The target is a BolA-like protein from Dikarya.

Target sequence: MASQTPIEDAIRQKITAALKPTTLDIHNDSHLHAHHEPMQGVTSKETHFRVIITSESFQSKMQAARHRLVYSLLKDELAQEGGIHALQLRTMTPEEEAKRKAQEAEAE

Starting nanobody, numbered sequentially along its chain: EVQVVESGGGLVQPGGSLRLSCAASGFASSFDYYQVAWYRQAPGNQHERVAIILDGGFIAYPDSVKGRFTISRDNAKNTGYLQMNSLKSEDTAVYYCARRDGLNFDEPMKDYWGQGTQVTVSS

Computed backbone of the complex, before any changes:
Amino acid sequence: MASQTPIEDAIRQKITAALKPTTLDIHNDSHLHAHHEPMQGVTSKETHFRVIITSESFQSKMQAARHRLVYSLLKDELAQEGGIHALQLRTMTPEEEAKRKAQEAEAE
Amino acid sequence: EVQVVESGGGLVQPGGSLRLSCAASGFASSFDYYQVAWYRQAPGNQHERVAIILDGGFIAYPDSVKGRFTISRDNAKNTGYLQMNSLKSEDTAVYYCARRDGLNFDEPMKDYWGQGTQVTVSS
């Protein structure tokens, strides 16, 4: 039985297998972009994603290197017809995530 | 107020080359990172992304143009480019540039599209 969200499923499967994340949040923002652009008439519902990934695999890597790693894991989804049109990433180590959560709690 | 303007389209014979430009203007501030993509749409078809360059320099092309098209950008000029070589009649389309800028992750990236530039490959 075919998934109704094959691109999201691929993101989850590939990132989980390669990076063993402690956090993986996938947000499909495609609906926010369908109305006002050459995207009118596009039938895919999986074109714009924001993805939050926390993994020890990011330790000692600069943000650009982390993003290149994730993009290489998803190269088929980024290249294929009807695939990802835009991908926004947040990449953290568990330590960075803990610091971010502490900062959020302090700001409240 | 951000504008994206494509240029460089035109009529060319099969086997020819064109270079498209994607000039962005009207930015009030720098974004944390941005992406440039090129799309094309022929009459009656859904549009197809023919190139993307992401932050960190990741580049992807579909098989239909791989080896013939090259995307690049010049950040100092806020301009992206698409070099199209060995053009074929099936490359005839309106080509659109999309610039995607993110100020912070908690908001979706904003897409900025140009008006399109016509590329016609005909003998």
């Amino acid at each position: 039985m075919a998934s109704q969200t094959p691109i999201e499923d691929a993101i989850r499967q590939k990132i989980t297998a390669a990076l063993k994340p402690t956090t993986l949040d996938i947000h499909n923002d495609s609906h926010l972009h369908a109305h006002h652009e050459p995207m009118q008439g596009v039938t895919s519902k999986e074109t714009h994603f924001r993805v939050i990934i926390t993994s020890e695999s990011f330790q000692s890597k600069m943000q650009a290197a982390r993003h290149r790693l994730v993009y290489s894991l998803l190269k088929d989804e980024l290249a294929q017809e009807g695939g990802i049109h835009a991908l926004q990433l947040r990449t953290m180590t568990p330590e960075e995530e803990a610091k971010r959560k502490a900062q959020e709690a302090e700001a409240e | 107020e951000v504008q994206v303007v494509e240029s460089g389209g035109g009529l060319v014979q099969p086997g020819g080359s064109l270079r498209l430009s994607c000039a962005a203007s009207g930015f009030a501030s720098s974004f944390d990172y941005y992406q440039v993509a090129w799309y094309r749409q022929a009459p009656g078809n859904q549009h197809e992304r023919v190139a993307i360059i992401l932050d960190g320099g990741f580049i992807a092309y579909p098989d239909s143009v791989k080896g013939r098209f090259t995307i690049s950008r010049d950040n100092a000029k806020n301009t992206g480019y698409l070099q199209m070589n060995s053009l074929k009649s099936e490359d005839t389309a309106v080509y659109y540039c999309a610039r995607r800028d993110g100020l912070n992750f908690d908001e979706p990236m904003k897409d900025y599209w140009g008006q399109g530039t016509q590329v016609t490959v005909s003998s």

Every structure and binding change described here is predicted by a computational model, not measured.

What happens if the binder takes Glu107Thr and Pro108Glu in its CDR3 loop? Predicted binding stays about the same, so the starting design remains the baseline. Position 107 only grazes the target with either side chain, while Glu108 keeps the proline's contact with target Leu32 and loses the one with Asp29. These side chains seem to contribute little here.

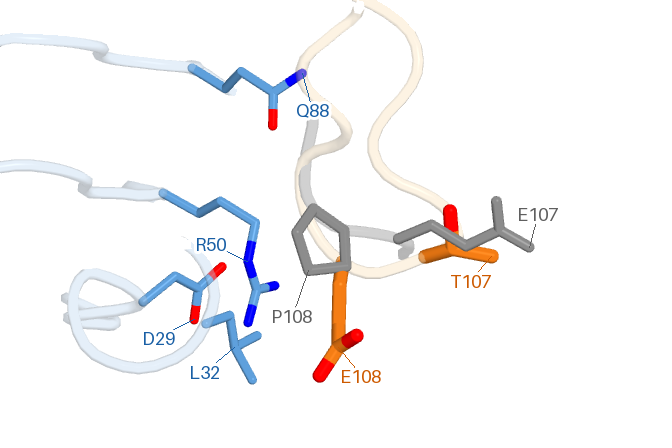
Glu107Thr and Pro108Glu, with old side chains in gray, new ones in orange, and target Asp29, Leu32, Arg50 and Gln88 in blue. Here and below, any dashes link polar atoms that lie close in one sampled model; the text goes by what most predictions agree on, which may be fewer bonds.

Does one extra methylene group matter, as in the CDR3 replacement Asp111Glu? It is predicted to improve binding, and this variant becomes the baseline. Asp111 hydrogen-bonds to target His33 and His48. Glu111 keeps those bonds, adds one to His36 and packs against each of these rings. The longer side chain probably carries the same charge farther into the histidine cluster.

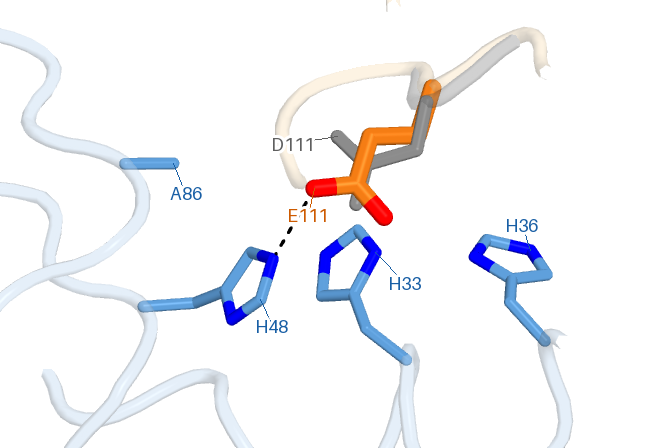
Asp111Glu beside target His33, His36, His48 and Ala86.

How about Leu54Ile in CDR2 together with Gly102Ser in CDR3? The pair is predicted to weaken binding and is set aside. Leu54 rests on target Tyr71 and Leu78, whereas the differently branched Ile54 reaches only Tyr71 in this variant. Ser102 gains a hydrogen bond to target Gln88. With packing lost in one place and a bond gained in another, the contacts do not settle the cause.

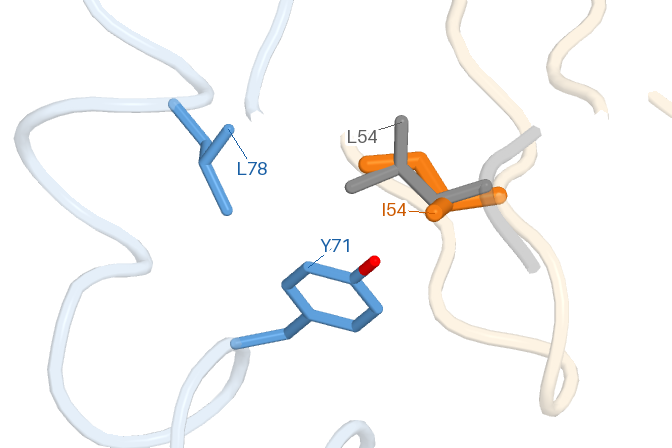
Leu54Ile beside target Tyr71 and Leu78.

What does Arg100Thr do in the binder's CDR3? The model predicts that it impairs binding. The arginine hydrogen-bonds to the backbone of target His85 and lies against Ala86, while threonine makes no lasting contact with the target. It is probably too short to span the gap, and the baseline keeps its arginine.

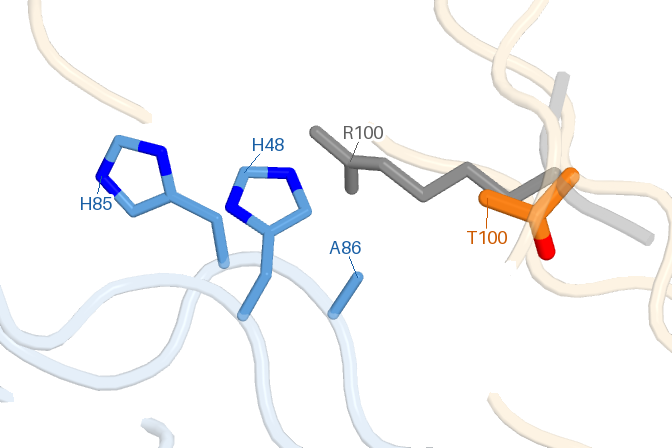
Arg100Thr near target His48, His85 and Ala86.

And if Gly102Ala is paired with Glu111Asp, both in CDR3? Binding is predicted to weaken. Alanine, like glycine, only brushes target Gln88. Asp111 keeps a hydrogen bond to target His48 but gives up the glutamate's other histidine contacts. Since the earlier single replacement favored glutamate, the shorter acid is the likelier cause.

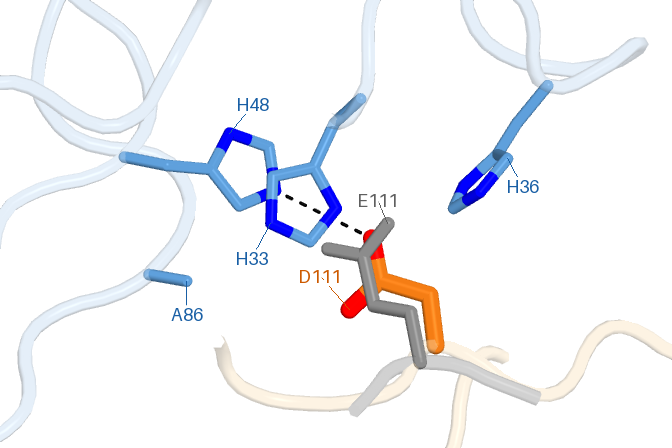
Glu111Asp beside target His33, His36, His48 and Ala86.

What follows from Asp55Tyr in CDR2 with Arg100Asn in CDR3? Together they are predicted to impair binding severely. Tyr55 packs against target Ala64 and His67, but the aspartate's hydrogen bonds to His67 and Tyr71 are gone. Asn100 loses the bond to the backbone of target His85, and the binder's Tyr39 loses its bond to that residue too. Losing polar contacts at separate sites may explain the size of the drop.

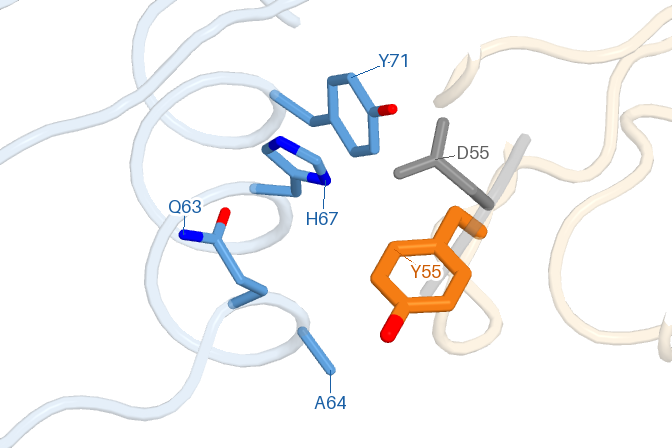
Asp55Tyr among target Gln63, Ala64, His67 and Tyr71.

How does Leu54Ile fare alongside its CDR2 neighbor Gly57Ala? This variant is predicted to strengthen binding, and both replacements enter the baseline. Ala57 packs against target Arg68, where glycine had no steady contact, and the binder's Tyr33 gains hydrogen bonds to target His67 and Tyr71. These gains apparently outweigh the loss of position 54's contact with target Leu78 and of hydrogen bonds from the binder's Gln35 and Asp55. Neither replacement is tested alone, so the credit goes to the pair.

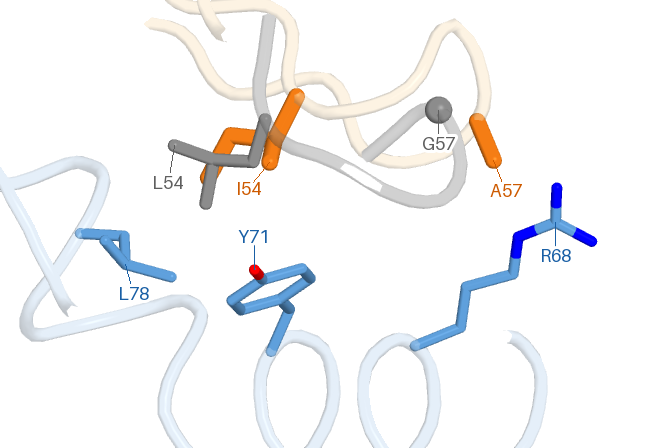
Leu54Ile and Gly57Ala beside target Arg68, Tyr71 and Leu78.

What would you expect from Gly102Ser with Phe105Ala in CDR3? They are predicted to improve binding and are carried into the baseline. Ala105 gives up the ring's contacts with target His27, Val51 and Ile52, yet packs against Arg50, Gln88, Leu89 and Arg90, and its backbone bonds to Arg50 and Leu89. Position 102 trades a backbone hydrogen bond to target Gln88 for one to the backbone of Leu89. The loop may now sit better along the edge of this strand.

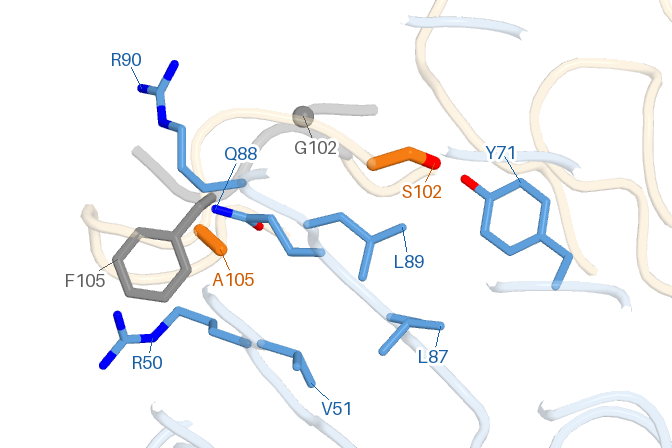
Gly102Ser and Phe105Ala with target Arg50, Val51 and the strand from Leu87 to Arg90.

In the same loop, what comes of Arg100Gln and Ala105Met? Predicted binding weakens sharply. Gln100 still touches target Ala86 but lacks the hydrogen bond to the His85 backbone. Met105 packs against the same residues as alanine, while the backbone bonds from binder positions 102 and 105 to target Leu89 disappear. Both the shorter reach at 100 and the disturbed strand pairing could contribute.

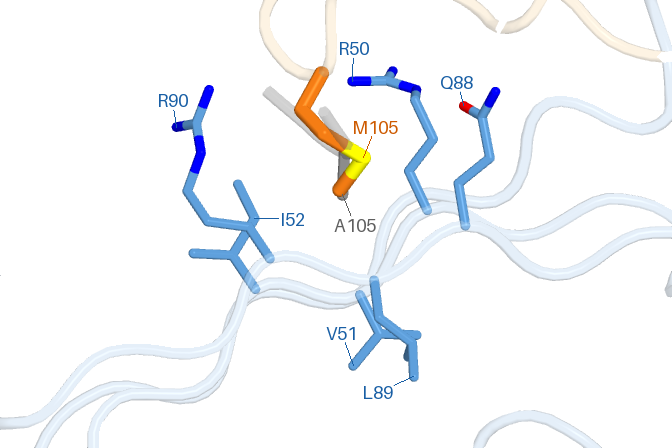
Ala105Met among target Arg50, Val51, Ile52, Gln88, Leu89 and Arg90.

Suppose CDR2 takes Phe58Tyr and CDR3 takes Leu103Ile: which way does binding move? It is predicted to weaken greatly. Tyr58 preserves the ring's packing against target Tyr71, Lys75 and Leu78 and adds hydrogen bonds to the backbones of Lys75 and Ala79. Ile103, however, loses the leucine's contact with target Gln63 and its backbone bond to Gln88. Branching close to the backbone may suit this loop poorly, though the two effects cannot be separated.

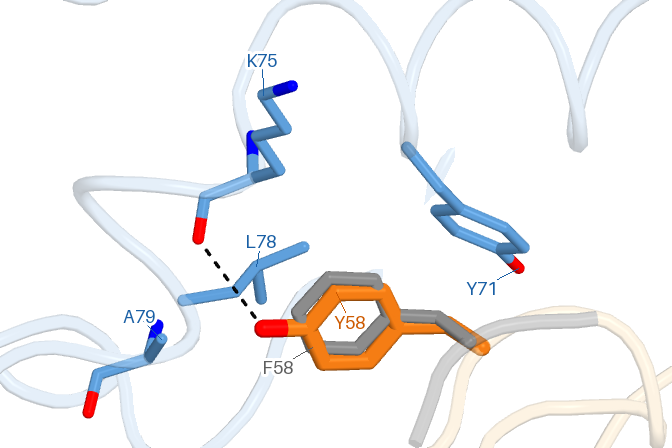
Phe58Tyr against target Tyr71, Lys75, Leu78 and Ala79.

What about Asp55Trp in CDR2 with Met109His in CDR3? This combination is predicted to impair binding heavily. Trp55 touches target Ala64 in place of the aspartate's hydrogen bonds to His67 and Tyr71. His109 bonds to target Asp29 and Gln88 but leaves Ala86 and Leu87, against which methionine lies. The new polar contacts seem a poor exchange for what is lost on the helix and strand.

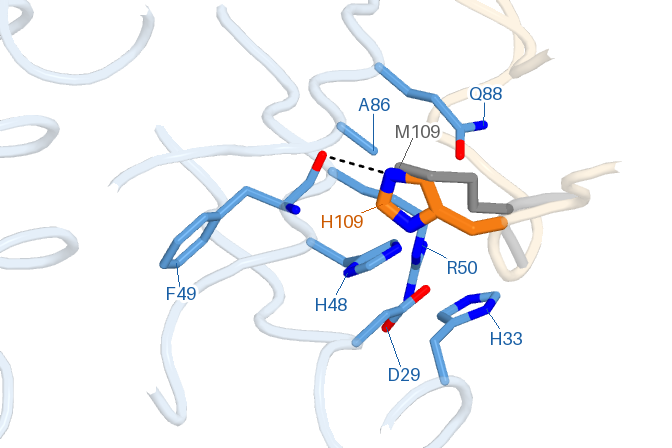
Met109His among target Asp29, His33, His48, Ala86 and Gln88.

How does the target respond to a larger ring in CDR2, Phe58Trp? This single replacement is predicted to weaken binding markedly. Tryptophan meets the same target residues as phenylalanine, Tyr71, Lys75 and Leu78, so its own contacts do not explain the result. Elsewhere, binder Ala57 parts from target Tyr71, and binder Ser102 loses its backbone bond to target Leu89. The extra bulk may nudge other parts of the interface out of place.

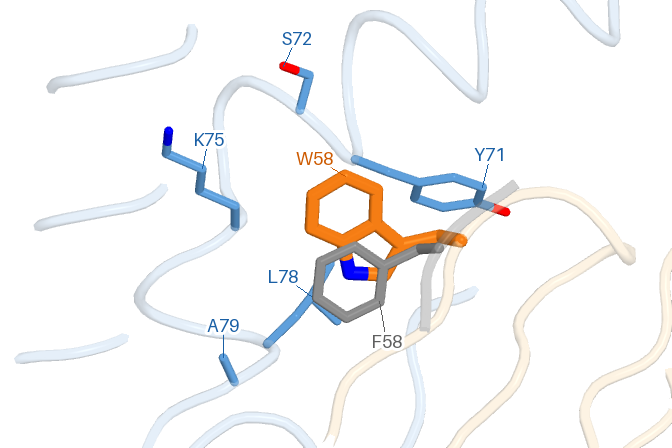
Phe58Trp against target Tyr71, Ser72, Lys75, Leu78 and Ala79.

What if Phe58Lys in CDR2 comes with Pro108His in CDR3? The variant is predicted to impair binding severely, and the model cannot place it on the target with confidence, so its contacts are unknown. A flexible, charged lysine is plausibly a poor substitute for a ring lying against target Tyr71, Lys75 and Leu78. Pro108 only skims the target, but replacing it could also alter the loop's shape.

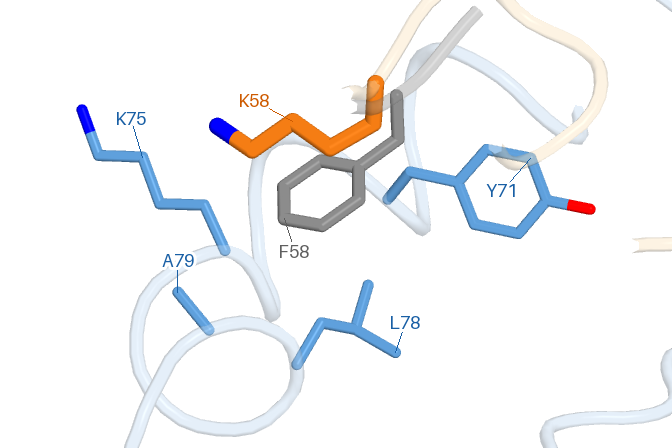
Phe58Lys, with the variant laid onto the baseline's pose, beside target Tyr71, Lys75, Leu78 and Ala79.

Turning to CDR1, what is the effect of Tyr33Ile? It is predicted to weaken binding. The binder's tyrosine packs against target Gln63, Ala64 and His67 and hydrogen-bonds to the Ala64 backbone. Isoleucine holds none of these contacts, presumably because it has neither the ring's reach nor its hydroxyl group.

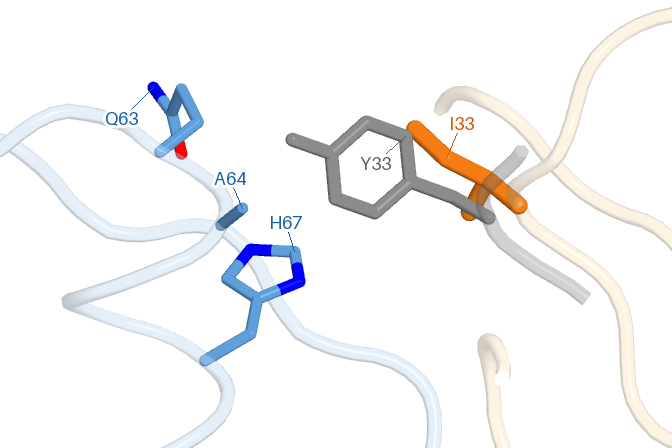
Tyr33Ile near target Gln63, Ala64 and His67.

Where do Ile54Asp in CDR2 and Ser102Trp in CDR3 leave the design? Its binding is predicted to weaken substantially. Ile54 sits against target Tyr71 and Leu78 in the baseline, whereas Asp54 hardly reaches Tyr71. Trp102 packs against target Leu87 and Gln88 but forfeits the backbone bond to Leu89. A charge facing a hydrophobic patch and a bulky ring beside the strand may both be costly.

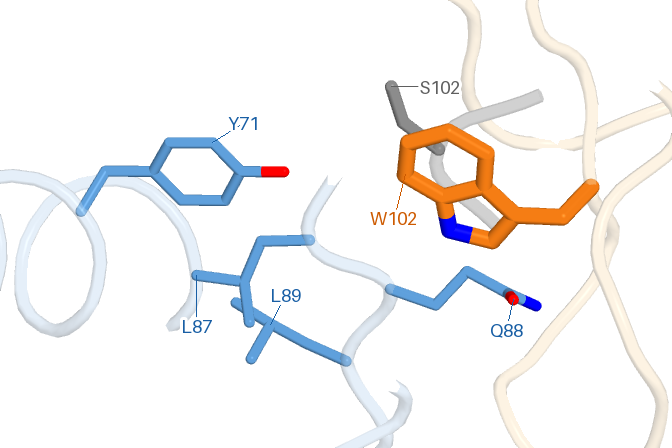
Ser102Trp, with the old binder laid onto the new pose, near target Tyr71, Leu87, Gln88 and Leu89.

How do two hydrophobic exchanges in CDR3, Leu103Phe and Met109Leu, turn out? They are predicted to impair binding greatly. Phe103 only grazes target Leu89, losing the leucine's contacts with Gln63 and Gln88. Leu109 stays on target Ala86 and Gln88 and adds a backbone bond to the latter, but swaps Leu87 for His33. Shape appears to matter beyond hydrophobicity for at least one of these positions.

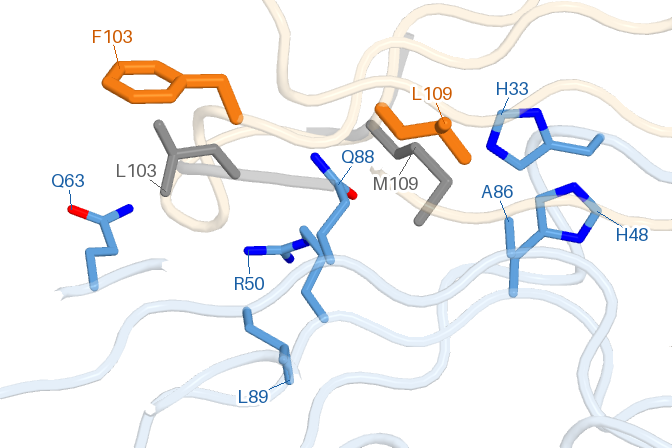
Leu103Phe and Met109Leu with target His33, Gln63, Ala86, Gln88 and Leu89.

Do Asp101Asn and Glu107Asp, also in CDR3, change anything? They are predicted to weaken binding sharply. Position 101 loses only a faint touch on target Leu87 and Gln88, and position 107 keeps its backbone bond to Gln88, so the local contacts explain little. The binder's Tyr33 does come away from target Gln63 and Ala64, which suggests an indirect effect on how the binder sits.

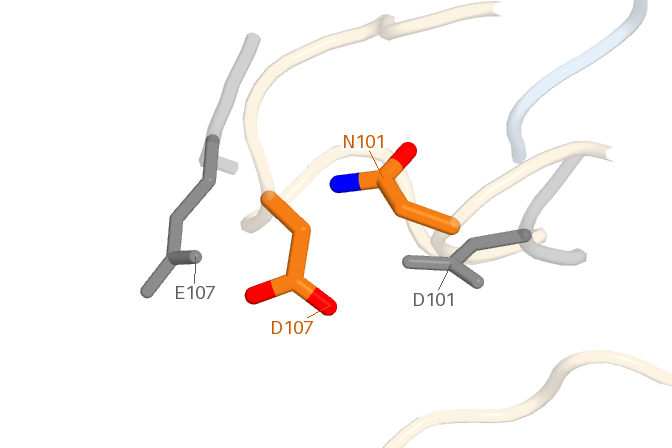
Asp101Asn and Glu107Asp, with the old binder laid onto the new pose and no target residue close enough to draw.

What happens with Tyr33Asn in CDR1 and Met109Ala in CDR3? The prediction is that they impair binding. Asn33 makes only glancing contact with target Gln63 and His67, where tyrosine packs. Ala109 keeps hold of target Gln88 but no longer covers Ala86 or Leu87. Both smaller side chains probably leave useful surface unfilled.

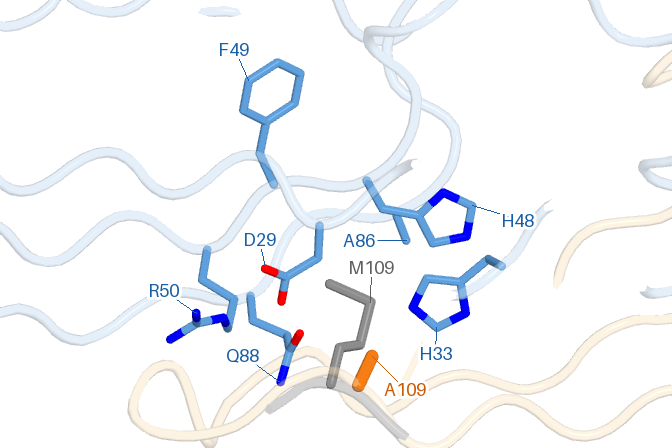
Met109Ala among target Asp29, His33, His48, Ala86 and Gln88.

How does Gln35Ile in CDR1 compare with the baseline? It is predicted to impair binding severely. Glutamine hydrogen-bonds to the backbone of target Leu87, which an isoleucine side chain cannot do. Ile35 packs against target Leu78 instead, the binder shifts on the target, and its Tyr33 leaves target Gln63 and Ala64. The glutamine may help set the position of the whole binder.

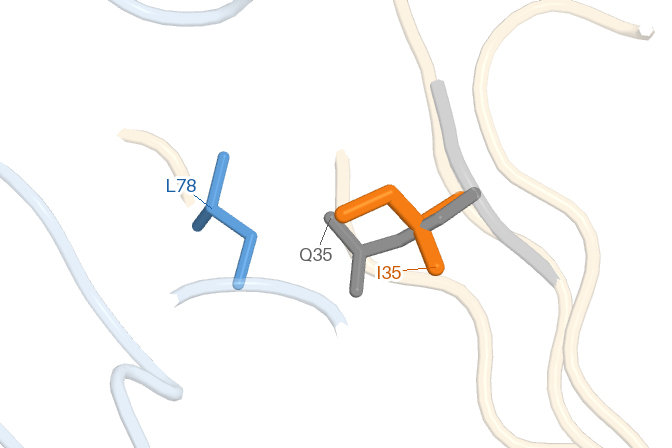
Gln35Ile, with the old binder laid onto the new pose, beside target Leu78.

The best design overall is the baseline carrying Leu54Ile, Gly57Ala, Gly102Ser, Phe105Ala and Asp111Glu. It is predicted to bind far better than the starting nanobody, and its interface is modelled with confidence.

Final sequence: EVQVVESGGGLVQPGGSLRLSCAASGFASSFDYYQVAWYRQAPGNQHERVAIIIDGAFIAYPDSVKGRFTISRDNAKNTGYLQMNSLKSEDTAVYYCARRDSLNADEPMKEYWGQGTQVTVSS

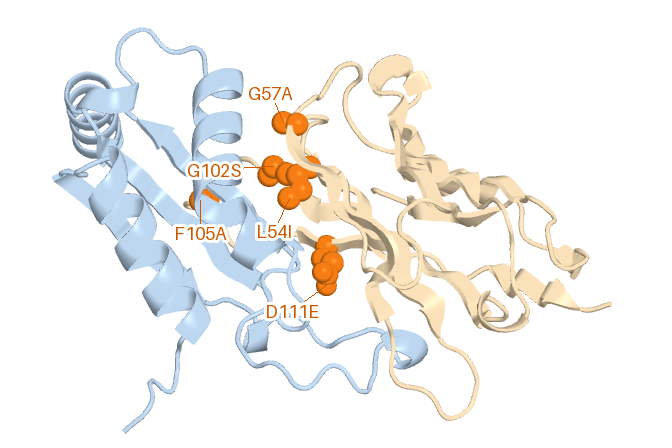
The final complex, with the target in pale blue, the binder in pale orange and the side chains that differ from the start as orange spheres.

So what does this target want from a binder? Along its stretch from His85 to Arg90, the predictions favor hydrogen bonds to the backbone. The binder's long Arg100 reaches target His85, its Gln35 bonds to target Leu87, and its small Ser102 and Ala105, favored as a pair, lay their backbone against target Leu89. The binder's flexible Met109 covers the same strand, while its Leu103 bridges to target Gln63.

On the target's helical face, the predictions favor closely fitted binder side chains: tyrosine at 33, an aliphatic residue at 54, a hydrogen-bonding aspartate at 55, alanine at 57 and phenylalanine at 58. At the target's histidine cluster, they prefer the reach of glutamate at binder position 111.

The single replacements argue most directly against shortening the binder's Arg100, enlarging Phe58, or exchanging Tyr33 or Gln35 for an aliphatic side chain. The paired ones suggest, less certainly, avoiding charge at 54 and 58, large rings at 55 and 102, and changes of shape at 103 and 109.